# Tuning an antibody Fv against a helix-turn-helix protein

The target is a helix-turn-helix protein from Eubacteriales.

Target sequence: MENKFASRLKILRMSHRMTQDQVANYLGASRQAIANYEHGKRECGIDSLIMLSDLFGVTVDYLVGHSDEKN

Starting Fv, numbered sequentially along each chain: VH: QVQLQQSGPRLVRPSQTLSLTCAISGDSITEDLIFWSWIRQSPSRGLEWLGRTRYTDRWRNDYAVSVKSRITVNPDTSRNQFTLQLNSVTPEDTALYYCARGNVLNGAFDIWGQGTLVTVSS VL: QSALTQPASVSGSPGQSITISCTGTSSDVRNLNNVSWYQQHPDKAPKVLLYEVSKRPSGVSSRFSGSKSGNTASLTISGLQAEDQADYHCSSRAGFGRLVFGGGTKLTVL

Here is the predicted structure of the unmutated complex.
């Protein structure tokens, strides 16, 4: 099963014209953590998924690739 | 220059619905990464965040637990305004009500309306 | 009970520095990296002084500074002036798209 989290995080961040530093500050994480998420080297925890869902206004299902529907 | 202008009745009877309007100038209610909130202030409770609305590809609302059974915040894109409706009011809802613009990234309220003192009494 | 605790009042003399604390007291306060501070003079709406703990909006004096340690954020006012006499409020995210304010602090300049 392909994990779409990395690509969807990057696309959402860039479509809102956010830097990795801005997302990192929002989550209370490092910029390197965001870079690792976007390169598929690591996955974030449940709390960060919920926060990203709130930030971008999309479902957790969309973020993790379980659905192609943003809402 | 962004400004928020409040309007609505200043006296409401117990059990009725409190309804206030906040008109936005200098910004769009659909601006990305912005939310629009209602906040109230009383001597006994200080500042109390009530709820917000914001636009992504749809409208999303968040409400304080203390009022979520009674509150609705309604955006109106055609008039570039948003309303507060608080049902079943009691004298405990007497307060100075503010609307405010906030930033989704940091939660800060950078633009505030002028305030509306609403009294709930018979 | 507020999820953010502030002292009810503080006082200082002109020229002194004072500090106002804001402490997260519940699991609902998830991210103190985004504490904001507001100054409110009598009969006026609150005005943002600081956001993201320590950042100042344009037009806010550098006499206002912010910091945090653990679950406590602090607003420091240096070179205290008479016009600094006001109420001061902190705010933070509380999870699930919710926001909270502290109880507020009345600053008296003596």
């Amino acid at each position: 099963m392909e994990n779409k989290f990395a690509s969807r995080l990057k696309i959402l961040r860039m479509s809102h014209r956010m830097t990795q530093d801005q997302v990192a500050n929002y989550l209370g994480a490092s910029r390197q953590a965001i870079a690792n998420y976007e390169h598929g080297k690591r996955e974030c925890g449940i709390d960060s998924l919920i926060m990203l869902s709130d930030l971008f206004g999309v479902t957790v299902d969309y973020l993790v690739g379980h659905s192609d529907e943003k809402n | 220059q962004v400004q928020l202008q409040q309007s609505g009745p200043r006296l409401v009877r117990p059990s009725q619905t409190l309804s206030l309007t906040c008109a936005i100038s200098g910004d769009s209610i659909t601006e990305d990464l912005i939310f629009w909130s209602w906040i109230r202030q009383s001597p006994s409770r200080g500042l109390e965040w009530l709820g917000r609305t914001r636009y992504t590809d749809r409208w999303r609302n968040d409400y304080a637990v203390s009022v979520k059974s009674r509150i609705t915040v309604n955006p109106d894109t055609s008039r570039n305004q948003f309303t507060l409706q608080l049902n079943s009011v009691t004298p405990e809802d007497t307060a100075l009500y503010y609307c405010a613009r906030g930033n989704v990234l940091n939660g800060a309220f950078d633009i505030w309306g002028q305030g509306t003192l609403v009294t709930v009494s018979s | 009970q507020s999820a953010l605790t502030q002292p009810a009042s503080v006082s200082g003399s002109p020229g002194q520095s004072i500090t106002i604390s804001c402490t997260g007291t519940s699991s609902d306060v998830r991210n103190l990296n985004n504490v904001s501070w507001y100054q409110q003079h009598p009969d006026k709406a609150p005005k943002v002084l600081l956001y993201e703990v320590s950042k100042r909006p344009s037009g806010v004096s550098s006499r206002f500074s912010g910091s945090k340690s653990g679950n406590t954020a602090s607003l420091t006012i240096s070179g205290l002036q008479a016009e600094d006499q006001a109420d001061y409020h902190c705010s933070s995210r509380a999870g699930f798209g919710r926001l909270v304010f502290g109880g507020g602090t009345k600053l008296t300049v003596l």

All structures and binding effects described here are computational predictions, not experimental measurements.

## The VH loops and VL CDR3

Design 1 makes VH R58P/L105F in the starting Fv, the initial working design. VH Arg58 rests against target Asn71, and VH Leu105 against target Met18. As long as this pair is included, the binder is predicted to underperform the working design. The phenylalanine reaches target Met18, Tyr26 and Leu55, but the proline only grazes Asn71, and VL Glu52 loses its hydrogen bond to target Asn25. These losses may outweigh the added packing.

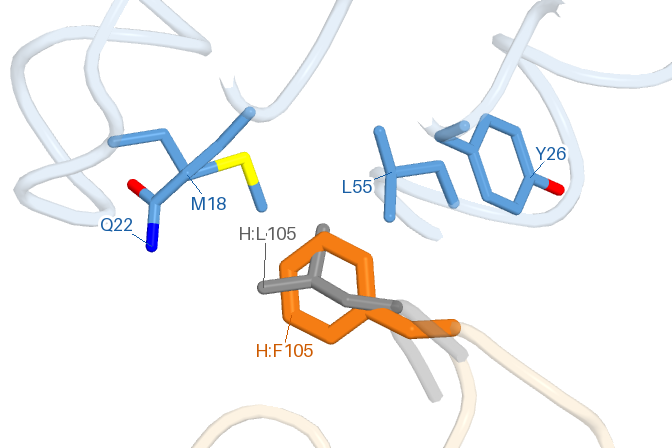
VH L105F beside target Met18, Gln22, Tyr26 and Leu55, with the old side chain gray, the new one orange and target residues blue. Each close-up shows one of several predicted models, with close polar atoms joined by dashes; some don't hold up in repeat predictions, and the text doesn't count them.

Design 2 combines VH L33N with VL F96Y. The leucine contacts target Met18, while the phenylalanine brushes target Asp54. If tested, the variant is expected to come out level with the working design, which is retained. VH Asn33 hydrogen-bonds to the backbone of target His16, and the backbone of VL Tyr96 to target Asp54. However, VH Asp32 loses its hold on His16, so gains and losses plausibly cancel.

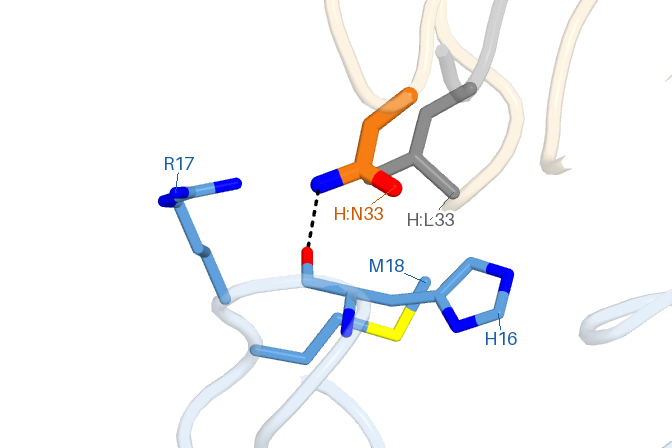
VH L33N with target His16, Arg17 and Met18.

Design 3 pairs VH R60S with VL F96L, replacing an arginine that lies against target Gly57 and the phenylalanine near target Asp54. Introduced into this binder, the pair is a predicted setback. The serine finds no lasting partner, and the leucine only skims the surface. The pose shifts, parting VH Val104 from target Leu55 and VL Glu52 from target Asn25, which suggests that the larger side chains help seat the Fv.

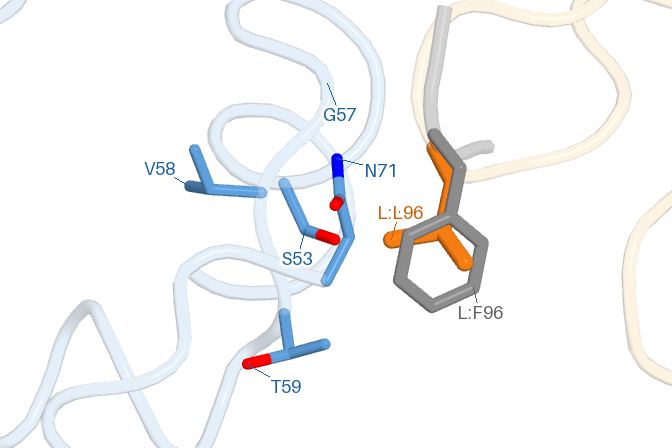
VL F96L with target Ser53, Gly57, Val58, Thr59 and Asn71, the old binder superimposed on the new pose.

Design 4 makes VH G107F and VL F96Y. The glycine has no stable contact, and the phenylalanine only grazes target Asp54. One would expect this variant to bind more tightly than the working design, and it is carried forward. VH Phe107 meets target Tyr26, while VL Tyr96 lies against target Asp47, Ile50 and Met51 and hydrogen-bonds to Asp47. VL Asn34 and Arg93 also gain contacts, although VH Val104 leaves target Leu55. Both rings probably cover exposed nonpolar surface. Since F96Y brings no net gain in design 2, its value may depend on the accompanying substitution.

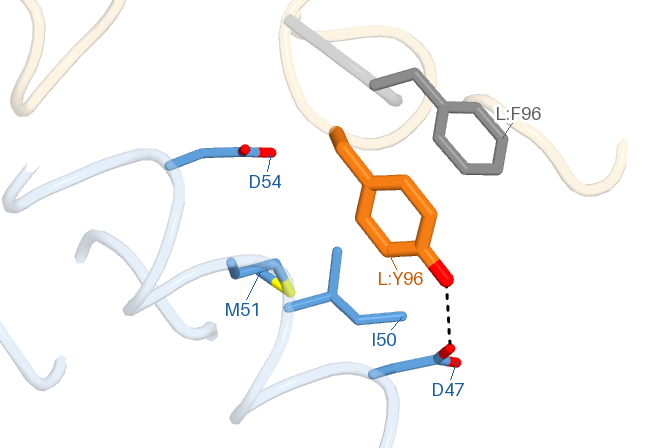
VL F96Y with target Asp47, Ile50, Met51 and Asp54.

Design 5 combines VH D32S with VL Y96F. The aspartate hydrogen-bonds to target His16, and the tyrosine to target Asp47. Once these substitutions are made, the binder is predicted to grip more loosely than the working design. The serine makes no steady contact, and the phenylalanine, lacking a hydroxyl, keeps only target Ile50. Either missing hydrogen bond could contribute.

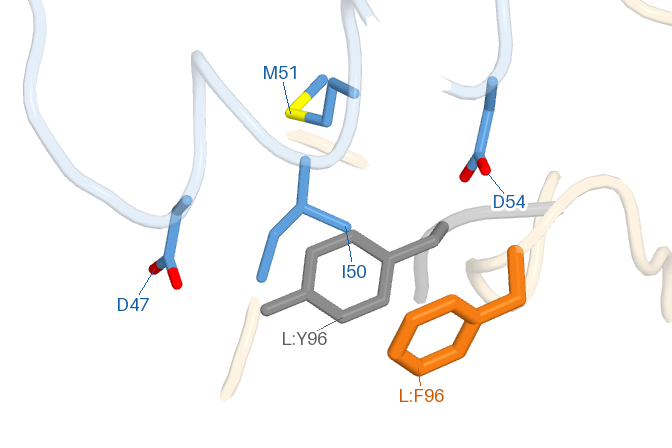
VL Y96F with target Asp47, Ile50, Met51 and Asp54.

Design 6 is VH R60W/L105F. In the working design, VH Arg60 touches target Gly57 and forms a salt bridge with target Asp54, while VH Leu105 sits among target Met18, Gln22 and Leu55. As long as both substitutions are included, the binder is expected to fall far short of the working design. No reliable pose emerges, so contacts cannot explain the result, though two bulky rings may be hard to accommodate.

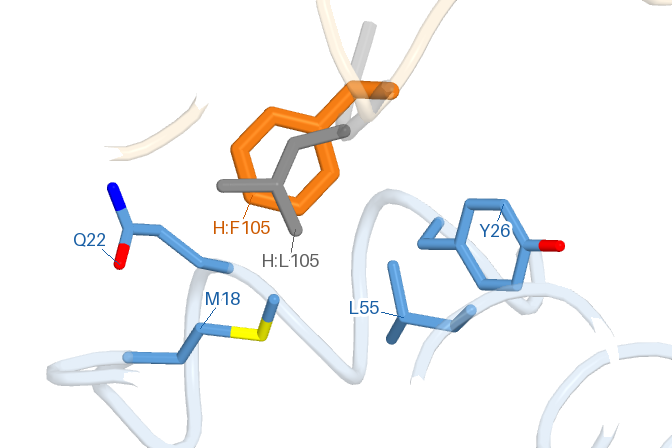
VH L105F with target Met18, Gln22, Tyr26 and Leu55.

## Around target His16 and across the CDR3 loops

Design 7 is VH L33N/R60H, replacing the leucine against target Met18 and the arginine at target Asp54 and Gly57. If tested, it is predicted to come out ahead, and it becomes the working design. VH Asn33 bonds to the backbone of target His16, this time with the VH Asp32 bond intact. VH His60 keeps the Gly57 contact without the salt bridge, and VH Val104 regains target Leu55. Holding His16 through neighboring residues may explain the gain, although neither substitution is tested alone.

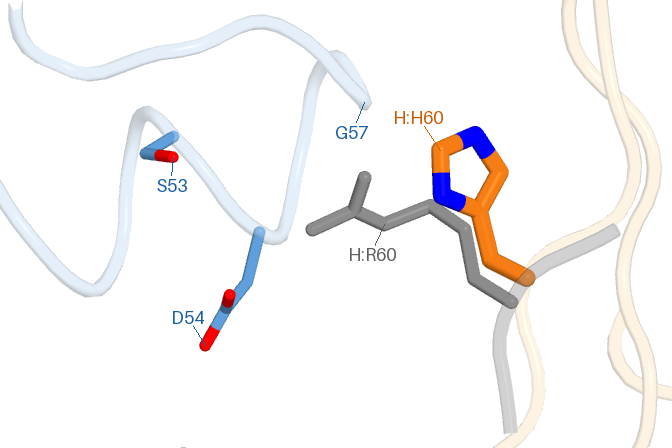
VH R60H with target Ser53, Asp54 and Gly57.

Design 8, VH D32Q/N33S, changes both residues that hydrogen-bond to target His16. Introduced into this binder, the pair is a large setback for predicted binding. Neither replacement finds a steady partner, and the pose shifts. VH Arg58 and His60 lose their contacts, and VH Asp62 approaches the like-charged target Asp54. Polarity alone seems insufficient at His16, where side-chain length and charge probably matter too.

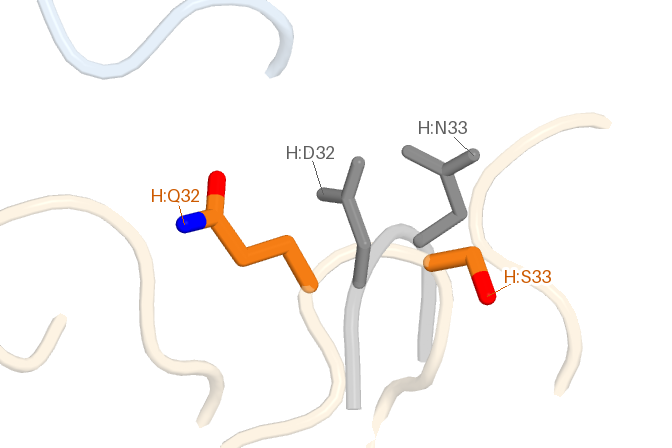
VH D32Q/N33S, with the old binder superimposed on the new pose and no target residue near enough to draw.

Design 9 is VH D32S/F107S, at the positions that engage target His16 and Tyr26. One would expect this variant to bind more weakly than the working design. Neither serine maintains a contact, and VL Arg93 loses a hydrogen bond to Tyr26 and its packing with target Met51. A new salt bridge between VH Asp57 and target Lys70 apparently cannot compensate.

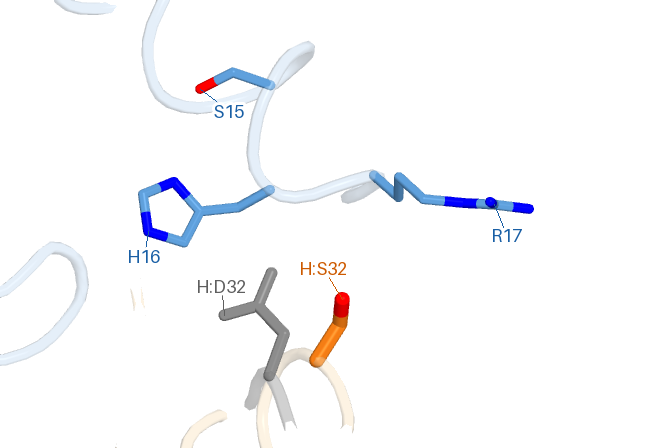
VH D32S with target Ser15, His16 and Arg17.

Design 10 joins VH L105E to VL Y96F. The leucine contacts target Met18, Gln22 and Leu55, and the tyrosine contacts target Asp47, Ile50 and Met51. Once both are replaced, the modelled grip is far looser than that of the working design. There is no dependable pose to inspect, but placing a charge in a largely nonpolar site is likely to be costly, as is removing the hydroxyl near Asp47.

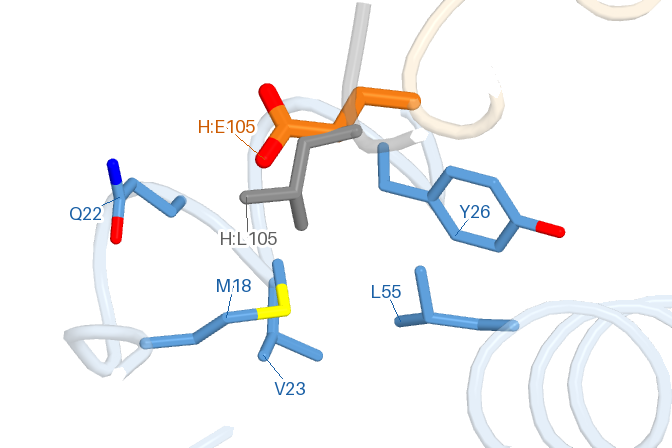
VH L105E with target Met18, Gln22, Val23, Tyr26 and Leu55.

Design 11 combines VH D32G with VL R93K. The aspartate bonds to target His16, while the arginine hydrogen-bonds to target Tyr26, including its backbone, and lies against Tyr26 and Met51. As long as this pair is included, the binder is predicted to underperform the working design by a wide margin. Its placement is too uncertain to assign contacts. Glycine may loosen the loop, and lysine, despite its charge, may not reproduce arginine's hydrogen bonds.

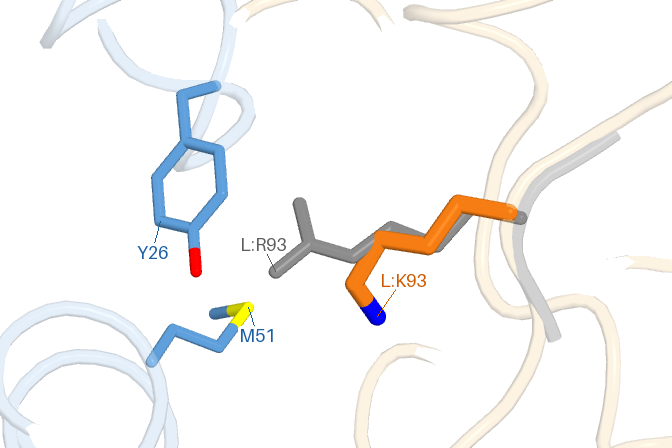
VL R93K with target Tyr26 and Met51, the variant superimposed on the earlier design's pose.

Design 12 changes the same partners of target His16 and Tyr26 through VH D32H and VL R93V. If tested, it is expected to come out far behind the working design. In a shifted pose, the histidine bonds to target Arg17 and the valine meets target Asp54. VH Arg58 leaves target Asn71 and nears the like-charged target Lys70. The original residues may therefore help set the orientation of the whole Fv.

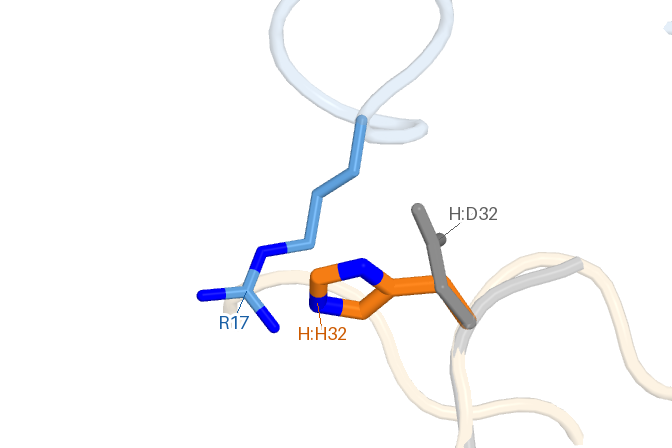
VH D32H with target Arg17, the old binder superimposed on the new pose.

## VL CDR1 and the target helices bearing Tyr26 and Asp54

Design 13 is VL N34L/G97R. The asparagine now only brushes target Asn25 and Tyr26, and the glycine has no steady contact. Introduced into this binder, the pair is a predicted improvement and is carried into the working design. VL Leu34 remains peripheral, whereas VL Arg97 lies against target Asp54 and forms a salt bridge with it. That charge pairing may outweigh the reduced contact between VL Arg93 and target Tyr26, but the two substitutions cannot be assessed separately.

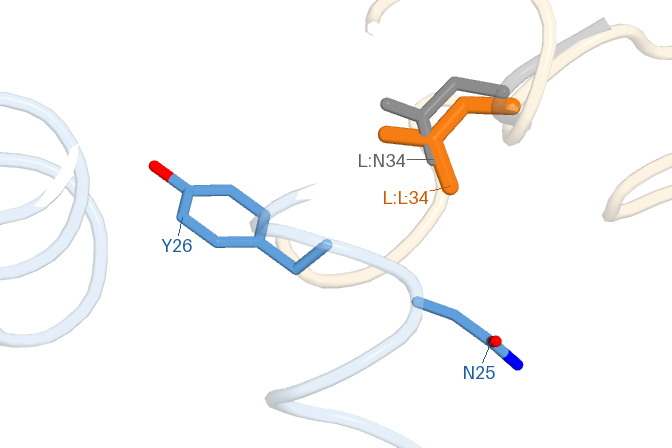
VL N34L with target Asn25 and Tyr26.

Design 14 pairs VH R54Q with VL R30P. VH Arg54 hydrogen-bonds to the backbone of target Asp54 and Leu55; VL Arg30 bonds to that of target Leu27 and touches target Met51. One would expect this variant to bind far more weakly than the working design. The glutamine scarcely reaches its neighbors, and the proline has no lasting contact. Both arginines meet the ends of helices, where exposed carbonyls probably suit a long, positively charged donor.

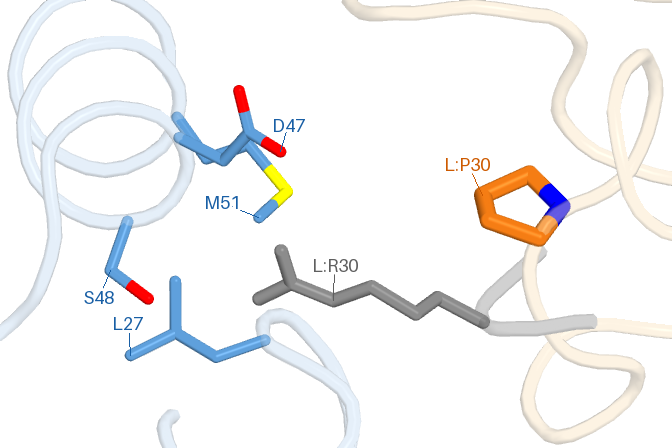
VL R30P with target Leu27, Asp47, Ser48 and Met51.

Design 15 combines VH F107G with VL N33D. The phenylalanine rests on target Tyr26, and the asparagine skims target Asn25 and Gly28. Once these substitutions are made, the binder is predicted to grip more loosely than the working design. Neither new residue holds the target, although VL Asn31 and Leu34 gain contacts with Asn25. As in design 9, losing the ring against Tyr26 is a plausible cost.

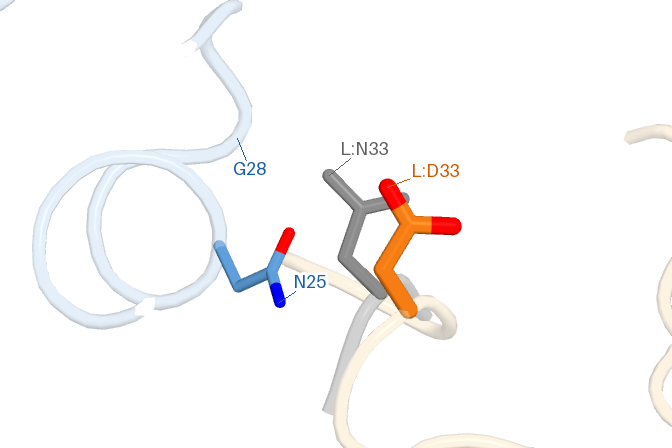
VL N33D with target Asn25 and Gly28.

Design 16 is VL R30V/Y96V. The arginine engages target Leu27 and Met51, and the tyrosine engages target Asp47, Ile50 and Met51. As long as these valines are included, the binder is expected to underperform the working design. VL Val30 has no stable partner, while VL Val96 retains Ile50 and Met51 but loses Asp47. Nonpolar contact alone appears not to replace the hydrogen bonds.

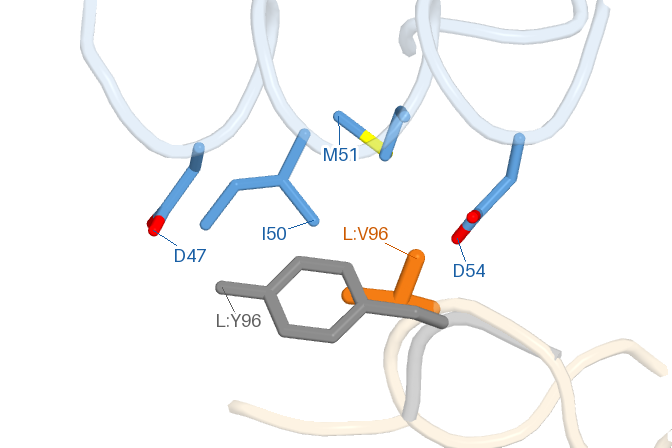
VL Y96V with target Asp47, Ile50, Met51 and Asp54.

## The whole interface

Design 13 is the best overall, with a confidently modelled interface and far better predicted binding than the starting Fv. It carries VH L33N/R60H/G107F and VL N34L/F96Y/G97R.

Final sequence: VH: QVQLQQSGPRLVRPSQTLSLTCAISGDSITEDNIFWSWIRQSPSRGLEWLGRTRYTDRWHNDYAVSVKSRITVNPDTSRNQFTLQLNSVTPEDTALYYCARGNVLNFAFDIWGQGTLVTVSS VL: QSALTQPASVSGSPGQSITISCTGTSSDVRNLNLVSWYQQHPDKAPKVLLYEVSKRPSGVSSRFSGSKSGNTASLTISGLQAEDQADYHCSSRAGYRRLVFGGGTKLTVL

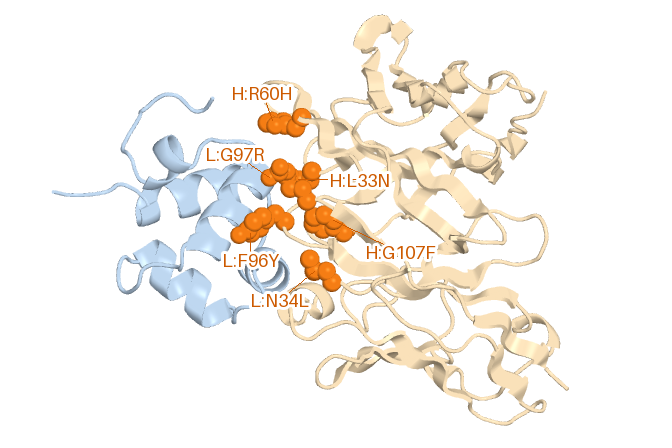
The final complex, with the target pale blue, the binder pale orange and side chains that differ from the start shown as orange spheres.

Because substitutions come in pairs, the preferences of individual positions remain inferences. The predictions favor nonpolar side chains fitted to each patch: leucine at VH 105 against target Met18 and Leu55, valine beside it at VH 104, and an aromatic ring at VH 107 against target Tyr26. At VL 96 they favor tyrosine, which covers target Ile50 and Met51 while bonding to Asp47.

Around this packing, they favor precisely placed polar groups. VH Asp32 and Asn33 hold target His16, arginines at VH 54, VL 30 and VL 93 bond to the target backbone near helix ends, and VL Arg97 pairs with target Asp54. VH Arg58 and His60 add contacts with target Asn71 and Gly57.

The predictions disfavor designs that replace VH Asp32 or the backbone-binding arginines, remove the VH 107 ring or VL 96 hydroxyl, put glutamate or phenylalanine at VH 105, or put serine or tryptophan at VH 60. The favored designs add contacts while preserving the pose.